Interviewer: The target is nucleoid-associated protein AEYBE204_06485, from Pseudomonadota: MDLNALMKQAQAVQQKFAEAQEKMNEVTVTGEAGAGLVSVELKGAGVLVKMHIDPSLLTPDEGEVLIDLIVAAHADARKKLDEASSKLMKEAAGPLGNMPNLPKLF

The starting binder is this nanobody: EVQLVESGGRLVRTGGSLRLSCAASGSTSSIYVMGWFRQAPGKEREVVALILIDKGRTWHADFVKGRFTISRDNAKNTVYLQMNSLKPEDTAVYYCAAEELETTKTYWGQGTQVTVSS

A model of the two together, with the target as the first chain:
Amino acid sequence: MDLNALMKQAQAVQQKFAEAQEKMNEVTVTGEAGAGLVSVELKGAGVLVKMHIDPSLLTPDEGEVLIDLIVAAHADARKKLDEASSKLMKEAAGPLGNMPNLPKLF
Amino acid sequence: EVQLVESGGRLVRTGGSLRLSCAASGSTSSIYVMGWFRQAPGKEREVVALILIDKGRTWHADFVKGRFTISRDNAKNTVYLQMNSLKPEDTAVYYCAAEELETTKTYWGQGTQVTVSS
């Protein structure tokens, strides 16, 4: 393999990782809990951009249930975001994407 | 994997009472919430009541508040729905469900028929 071919190969891999990072910044996921009574939408590195709460939880008596369901919906969303990050990193790495311990983009 | 088996559905008269049971078995350690849903003919499945496993907190849909009560027997891995003051509009197939925190997978039972006659 000549030096020019090696340098082009390295530049292509670097470009694919940069593209994966840009794609990841625009990924949104929705986490749900309690049969959809609460949902949470996260973007990119984990920015909370939207939440839905069923109106039946917006009473004084339901505050403890609401809090627990928010925590669970966020956990669901966080897991989905991690899976998206792993998928994009694997796709950007090509043949190396099957190696264990690939770093997350965030 | 979690398996859910409902029982107790039957024909009752308006104003009557009925208790449904849902026995959970299998790998239940990561279940954080269990609940009851129902589906009447021609309608979408709707949530009736939920119970959070950790502290036993409960939630009931407005259309059953004061009439239905969800509860749990921790020793038997069993969730109940006590149904009082039954109305014909409560006629539906009732499903037990459980939601897993780590995988967020939802498990469903086979359903049990409740019919409320006038």
């Amino acid at each position: 393999m000549d030096l020019n071919a090696l340098m082009k190969q390295a530049q292509a891999v670097q470009q694919k990782f940069a593209e994966a990072q840009e794609k990841m910044n625009e990924v949104t996921v929705t986490g749900e809990a309690g049969a959809g009574l609460v949902s949470v939408e996260l973007k990119g590195a984990g920015v909370l951009v939207k939440m839905h709460i069923d109106p039946s939880l917006l009473t004084p008596d339901e505050g403890e249930v609401l809090i627990d369901l928010i925590v669970a919906a966020h956990a669901d969303a966080r897991k989905k975001l991690d899976e998206a990050s792993s998928k994009l990193m694997k796709e950007a790495a090509g043949p190396l994407g099957n190696m264990p311990n690939l770093p997350k983009l965030f | 994997e979690v398996q859910l088996v409902e029982s107790g559905g039957r024909l009752v008269r308006t104003g009557g009472s009925l208790r449904l049971s849902c026995a959970a078995s299998g790998s239940t350690s990561s279940i954080y919430v269990m609940g009851w849903f129902r589906q009447a003919p021609g309608k979408e499945r709707e949530v009736v009541a939920l119970i959070l496993i950790d502290k036993g907190r409960t939630w009931h849909a407005d259309f059953v508040k004061g009439r239905f009560t969800i509860s749990r027997d921790n020793a038997k891995n069993t969730v109940y729905l006590q149904m009082n003051s039954l109305k014909p509009e409560d006629t539906a197939v009732y499903y037990c469900a459980a939601e897993e925190l780590e995988t967020t997978k939802t498990y469903w039972g086979q359903g049990t028929q409740v019919t409320v006659s006038s």

Designer: All structures and effects on binding discussed here are computed predictions, not laboratory measurements.

Interviewer: Numbering each chain sequentially, does K55T, in the binder's CDR2, make it a weaker binder?

Designer: Yes, it is predicted to be weaker. Lys55 has no stable contact with the target, and the mutant cannot be placed reliably, so the contacts don't explain the loss. The start remains the running best.

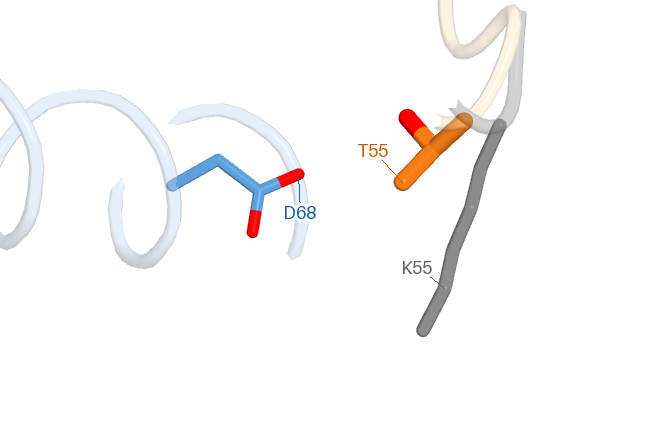
K55T is shown with target Asp68, with the old side chain gray, the new one orange and the target blue. The close-ups each come from a single predicted structure, whose polar contacts are dashed; some don't hold up in repeat predictions, and the text doesn't count them.

Interviewer: Is the effect of Y32R, in CDR1, positive, negative or null?

Designer: Negative, by prediction. Tyr32 rests against target Ala72. Arginine replaces its ring with a flexible, charged chain, but the mutant's position on the target is too uncertain to say what that chain does.

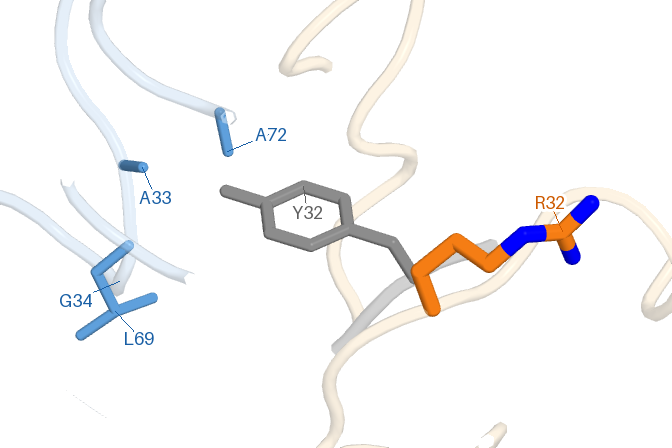
Y32R is shown with target Ala33, Gly34, Leu69 and Ala72.

Interviewer: Does T104A, in CDR3, help or hurt?

Designer: Neither, as modelled, so threonine stays. Thr104 lies against target Asp76 and hydrogen-bonds to it. The mutant has no dependable pose, but alanine lacks the hydroxyl, which suggests that this bond contributes little here.

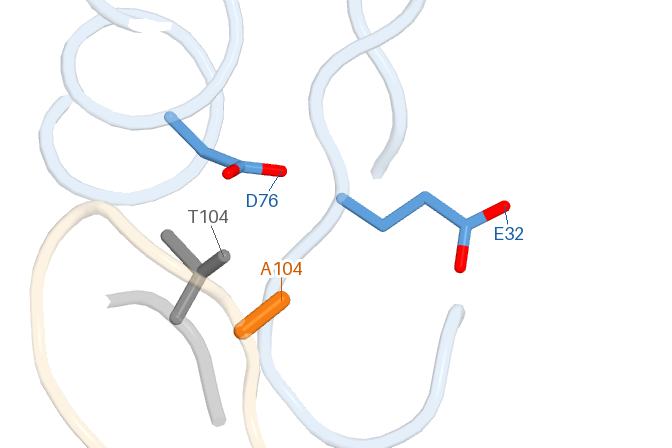
T104A is shown with target Glu32 and Asp76.

Interviewer: What consequence does L52I, in CDR2, have for binding?

Designer: Essentially none is predicted, and it isn't kept. Leu52 touches Val65 and Asp68 on a target helix. Isoleucine has the same size and nonpolar character and may serve equally well, though its placement is unresolved.

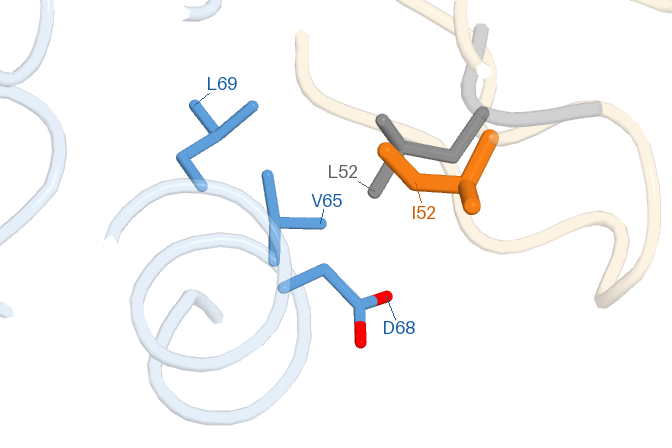
L52I is shown with target Val65, Asp68 and Leu69.

Interviewer: What would you expect from Y32I, in CDR1?

Designer: Expect weaker binding, likely. Isoleucine is hydrophobic and might seem a fair substitute for tyrosine against target Ala72, but that property alone apparently isn't enough. There is no trustworthy pose to show why.

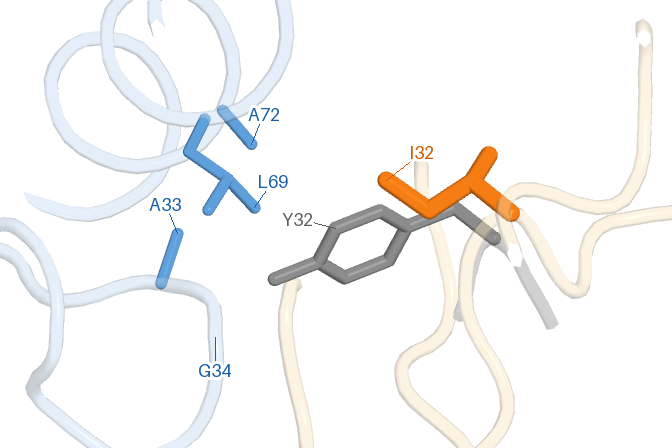
Y32I is shown with target Ala33, Gly34, Leu69 and Ala72.

Interviewer: Can you tell me whether R57P+T104V, in CDR2 and CDR3, weakens the binder?

Designer: Yes, the prediction is a weaker binder. Arg57 forms a salt bridge with target Glu64, and Thr104 a hydrogen bond with target Asp76. Neither new side chain can make such bonds, and proline also constrains the backbone. The new contacts are uncertain, and the loss can't be assigned to either mutation.

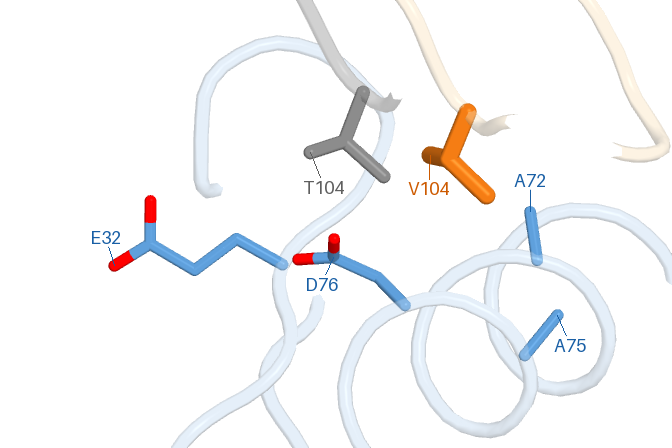
T104V is shown with target Glu32, Ala72, Ala75 and Asp76.

Interviewer: At the same positions, is the effect of R57V+T104D positive, negative or null?

Designer: The computed effect is negative. Valine gives up the salt bridge to target Glu64, while aspartate could bring a repelling charge close to target Asp76. Either might matter, but that is inference from chemistry, since the mutant has no settled pose.

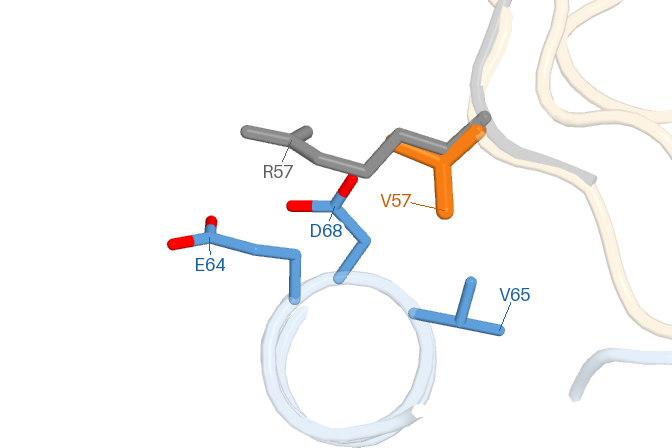
R57V, laid onto the earlier design's pose, is shown with target Glu64, Val65 and Asp68.

Interviewer: Does R57Q on its own help or hurt?

Designer: It hurts predicted binding. Glutamine is polar but cannot reproduce arginine's salt bridge to target Glu64. I can't place it with confidence, yet the result suggests that simply being able to hydrogen-bond is not enough at this position.

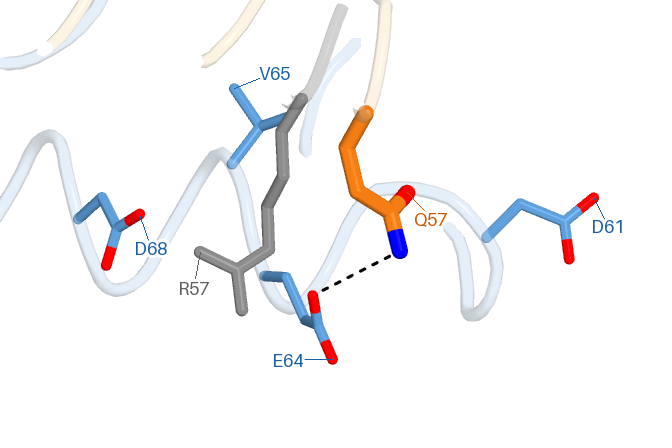
R57Q is shown with target Asp61, Glu64, Val65 and Asp68.

Interviewer: What does L50Y, in CDR2, do to binding?

Designer: Modelled binding becomes weaker. Leu50 sits against Gly34 in a target loop. Glycine has no side chain, so this is a close approach to backbone, and a tyrosine ring may be too bulky. The mutant's geometry is too doubtful to confirm that.

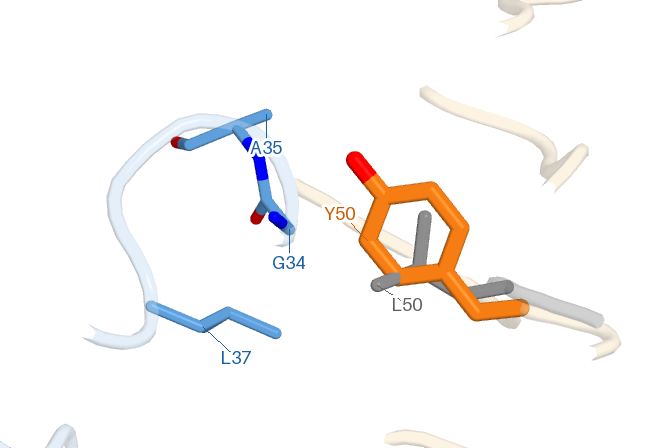
L50Y is shown with target Gly34, Ala35 and Leu37.

Interviewer: What would you expect if L101I were applied to CDR3?

Designer: Expect roughly unchanged binding. Leu101 makes a nonpolar contact with target Ala72, which its isomer could plausibly also make, although no reliable pose shows it. The running best is still the start.

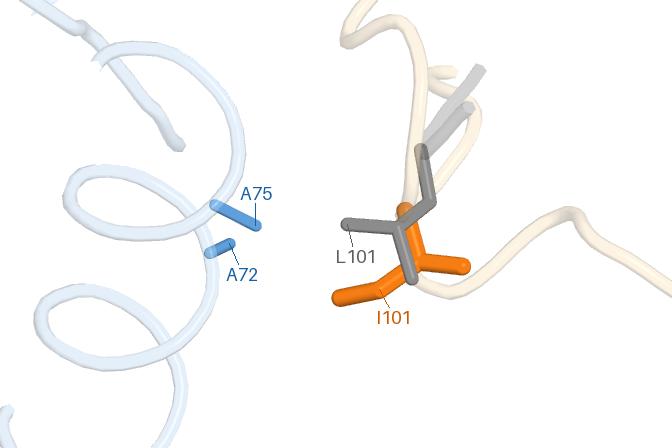
L101I is shown with target Ala72 and Ala75.

Interviewer: I wonder whether L52V+K55T, both in CDR2, makes a weaker binder.

Designer: Not weaker; it is predicted to be stronger, in fact, and becomes the running best. Where Leu52 touches target Val65 and Asp68, the smaller Val52 keeps only Asp68. Thr55, unlike the lysine, lies against Asp68 and hydrogen-bonds to it. Binder Arg57 also gains contact with Asp68, while Thr104 loses its hydrogen bond to target Asp76.

Since K55T alone ranks worse, perhaps the shorter valine lets threonine reach the carboxylate. There is no mutant with L52V alone, though, so its own share is unknown.

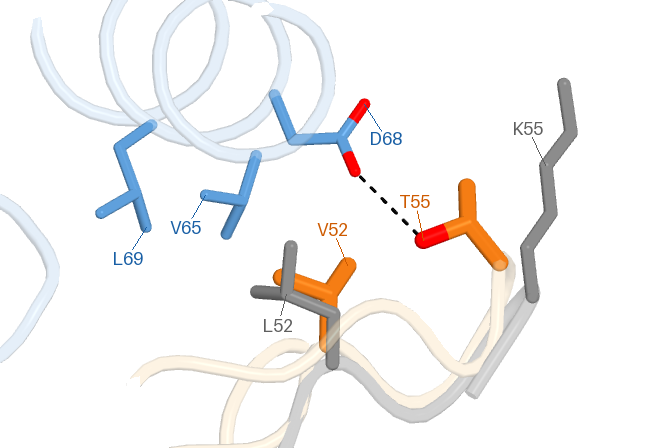
L52V+K55T is shown with target Val65, Asp68 and Leu69.

Interviewer: On that background, is the effect of T103D, in CDR3, positive, negative or null?

Designer: About null in the prediction, so it isn't carried forward. Thr103 only grazes target Asp76 and Lys79, and aspartate just brushes Asp76. Binder Glu102 picks up contact with target Ala75, to no evident benefit. Position 103 may be too peripheral for the added charge to matter.

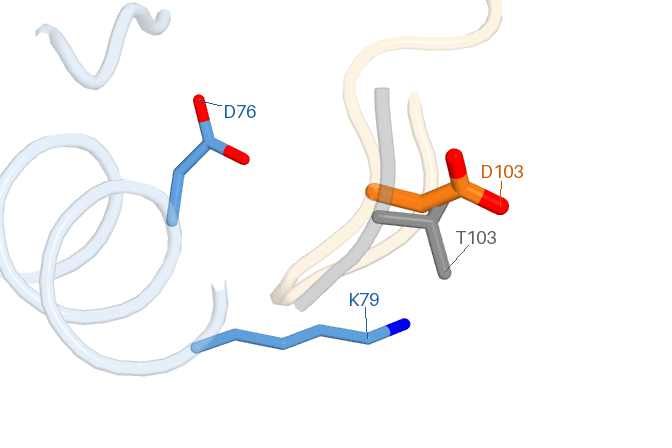
T103D is shown with target Asp76 and Lys79.

Interviewer: Does S30G, in CDR1, help or hurt?

Designer: It is predicted to hurt, and serine stays. Ser30 has no consistent target contact and the mutant's placement is unclear, so contacts offer no explanation. Glycine might make the loop too flexible, but that is a guess.

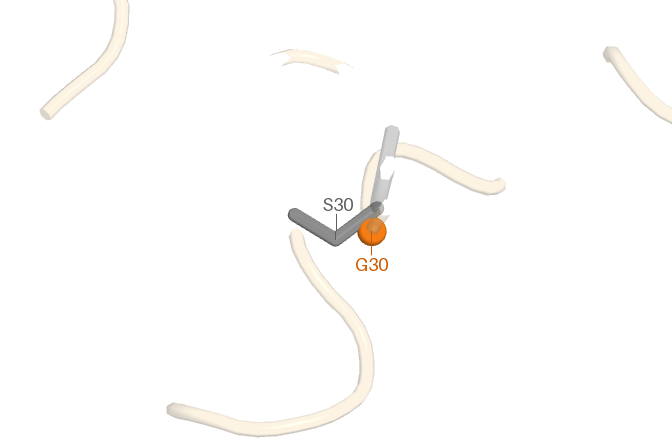
S30G is shown with no target residue close enough to be drawn.

Interviewer: What consequence does R57H, in CDR2, have?

Designer: Computed binding becomes stronger, making this the running best. Arg57 by now lies along target Glu64, Val65 and Asp68, with salt bridges to both acids. His57 touches the same residues and forms hydrogen bonds to the acids instead.

Histidine is mostly uncharged at neutral pH, so a full positive charge seems unnecessary. Its compact ring may present donors more precisely than arginine or glutamine, although the glutamine result comes from the starting background.

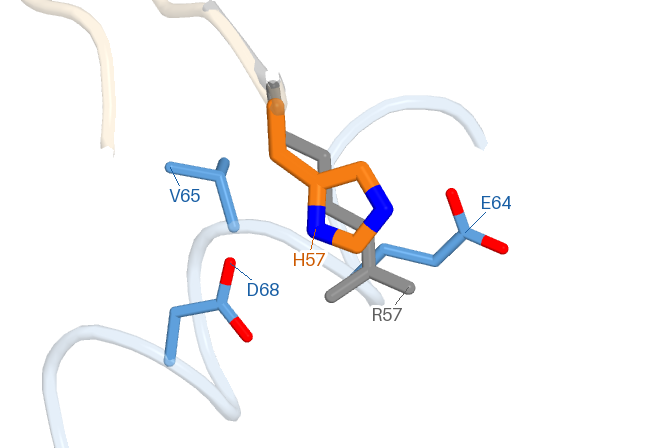
R57H is shown with target Glu64, Val65 and Asp68.

Interviewer: What would you expect from adding Y32K, in CDR1?

Designer: Expect stronger binding, probably; it joins the running best. Tyr32's contact with target Ala72 goes, and Lys32 finds no steady partner. Elsewhere, binder Glu99 gains contact with target Ala33, and binder Thr104 with target Asp76 and Lys79.

The benefit may be indirect, with CDR3 settling closer. Removing the ring can't be the whole reason, because arginine and isoleucine also remove it and rank worse on the starting design. The difference could lie in lysine itself or in the altered CDR2.

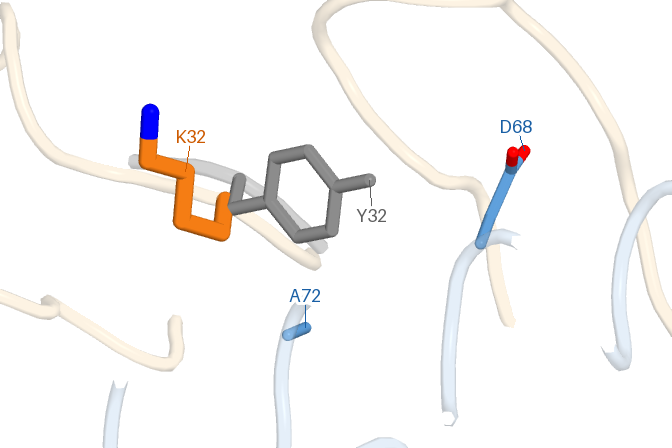
Y32K is shown with target Asp68 and Ala72.

Interviewer: Would L50F, in CDR2, make this a weaker binder?

Designer: Yes, far weaker by prediction, so leucine stays. Leu50 now nestles against target Gly34 and Leu37. Phe50 keeps Leu37 and reaches target Val65 and Leu69, but loses Gly34. New hydrophobic contacts don't guarantee a better fit. Together with L50Y, this suggests that an aromatic ring keeps the target loop from seating properly.

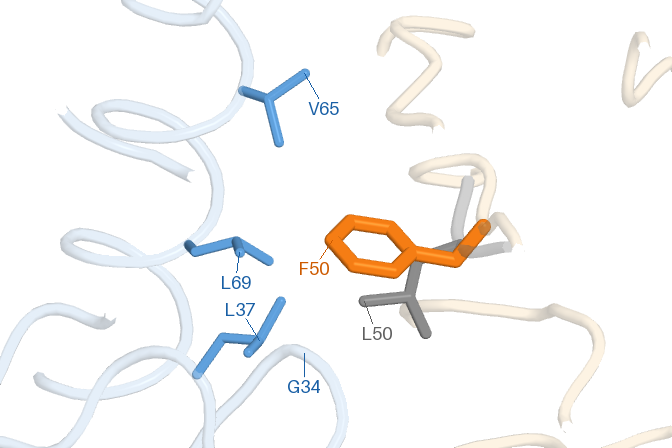
L50F is shown with target Gly34, Leu37, Val65 and Leu69.

Interviewer: Is the effect of T58I+L101F, in CDR2 and CDR3, positive, negative or null?

Designer: Negative, as modelled, and neither is kept. Binder residue 58 only skims target Glu62 and Val65, whether threonine or isoleucine. Leu101 now rests on target Ala75, and so does Phe101. These unchanged partners don't explain the loss or show which mutation causes it.

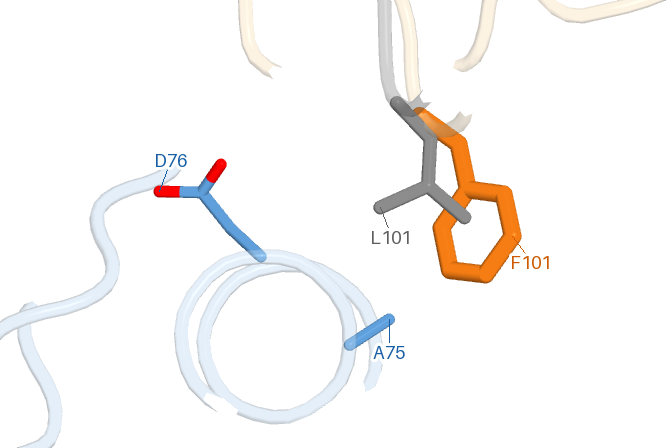
L101F is shown with target Ala75 and Asp76.

Interviewer: Which design ranks best overall?

Designer: The one carrying Y32K+L52V+K55T+R57H. It ranks far above the start in predicted binding, with moderate confidence in its modelled interface. Its sequence is: EVQLVESGGRLVRTGGSLRLSCAASGSTSSIKVMGWFRQAPGKEREVVALIVIDTGHTWHADFVKGRFTISRDNAKNTVYLQMNSLKPEDTAVYYCAAEELETTKTYWGQGTQVTVSS

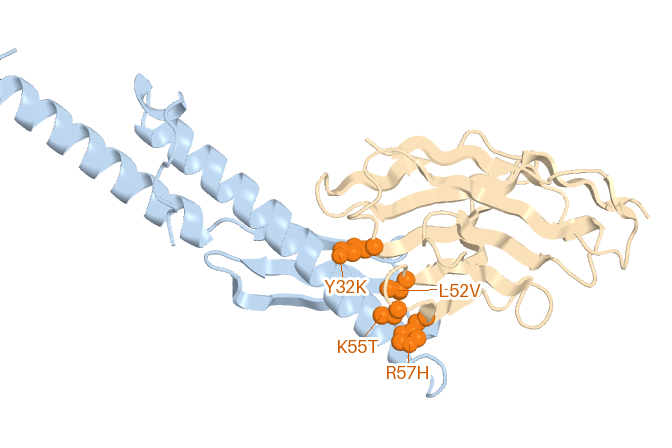
The final complex is shown with the target pale blue, the binder pale orange and the side chains that differ from the start as orange spheres.

Interviewer: What does this target want from a binder?

Designer: The predictions favor compact hydrogen-bonding side chains against the target's acidic helix. Binder His57 bonds to Glu64 and Asp68, and binder Thr55 to Asp68, with a small nonpolar Val52 alongside. Thr55 is favored only in company with that valine.

Around the target's Gly34 loop, they favor close nonpolar packing: binder Leu50 against Gly34 and Leu37, and framework Phe37 and Val47 against Ala35. Binder Glu99 hydrogen-bonds to that loop's backbone. Binder Trp59 covers target Leu37, Ser56, Leu57 and Val65 and hydrogen-bonds to the serine, while framework Lys65 forms a salt bridge with target Glu62. Of these binder positions only 50 is varied, so support for the others comes from the modelled structure alone.

In CDR3, the favored design has an aliphatic Leu101 against target Ala75 and a small Thr104 against target Asp76, Lys79 and Lys80. With the altered CDR2, lysine is preferred to tyrosine at binder position 32, despite having no steady contact.

The predictions argue against aromatic rings at binder position 50 above all, and against glycine at 30. On the starting background, they also disfavor glutamine at 57 and arginine or isoleucine at 32. R57P+T104V, R57V+T104D and T58I+L101F are disfavored as pairs, with no verdict on their separate parts.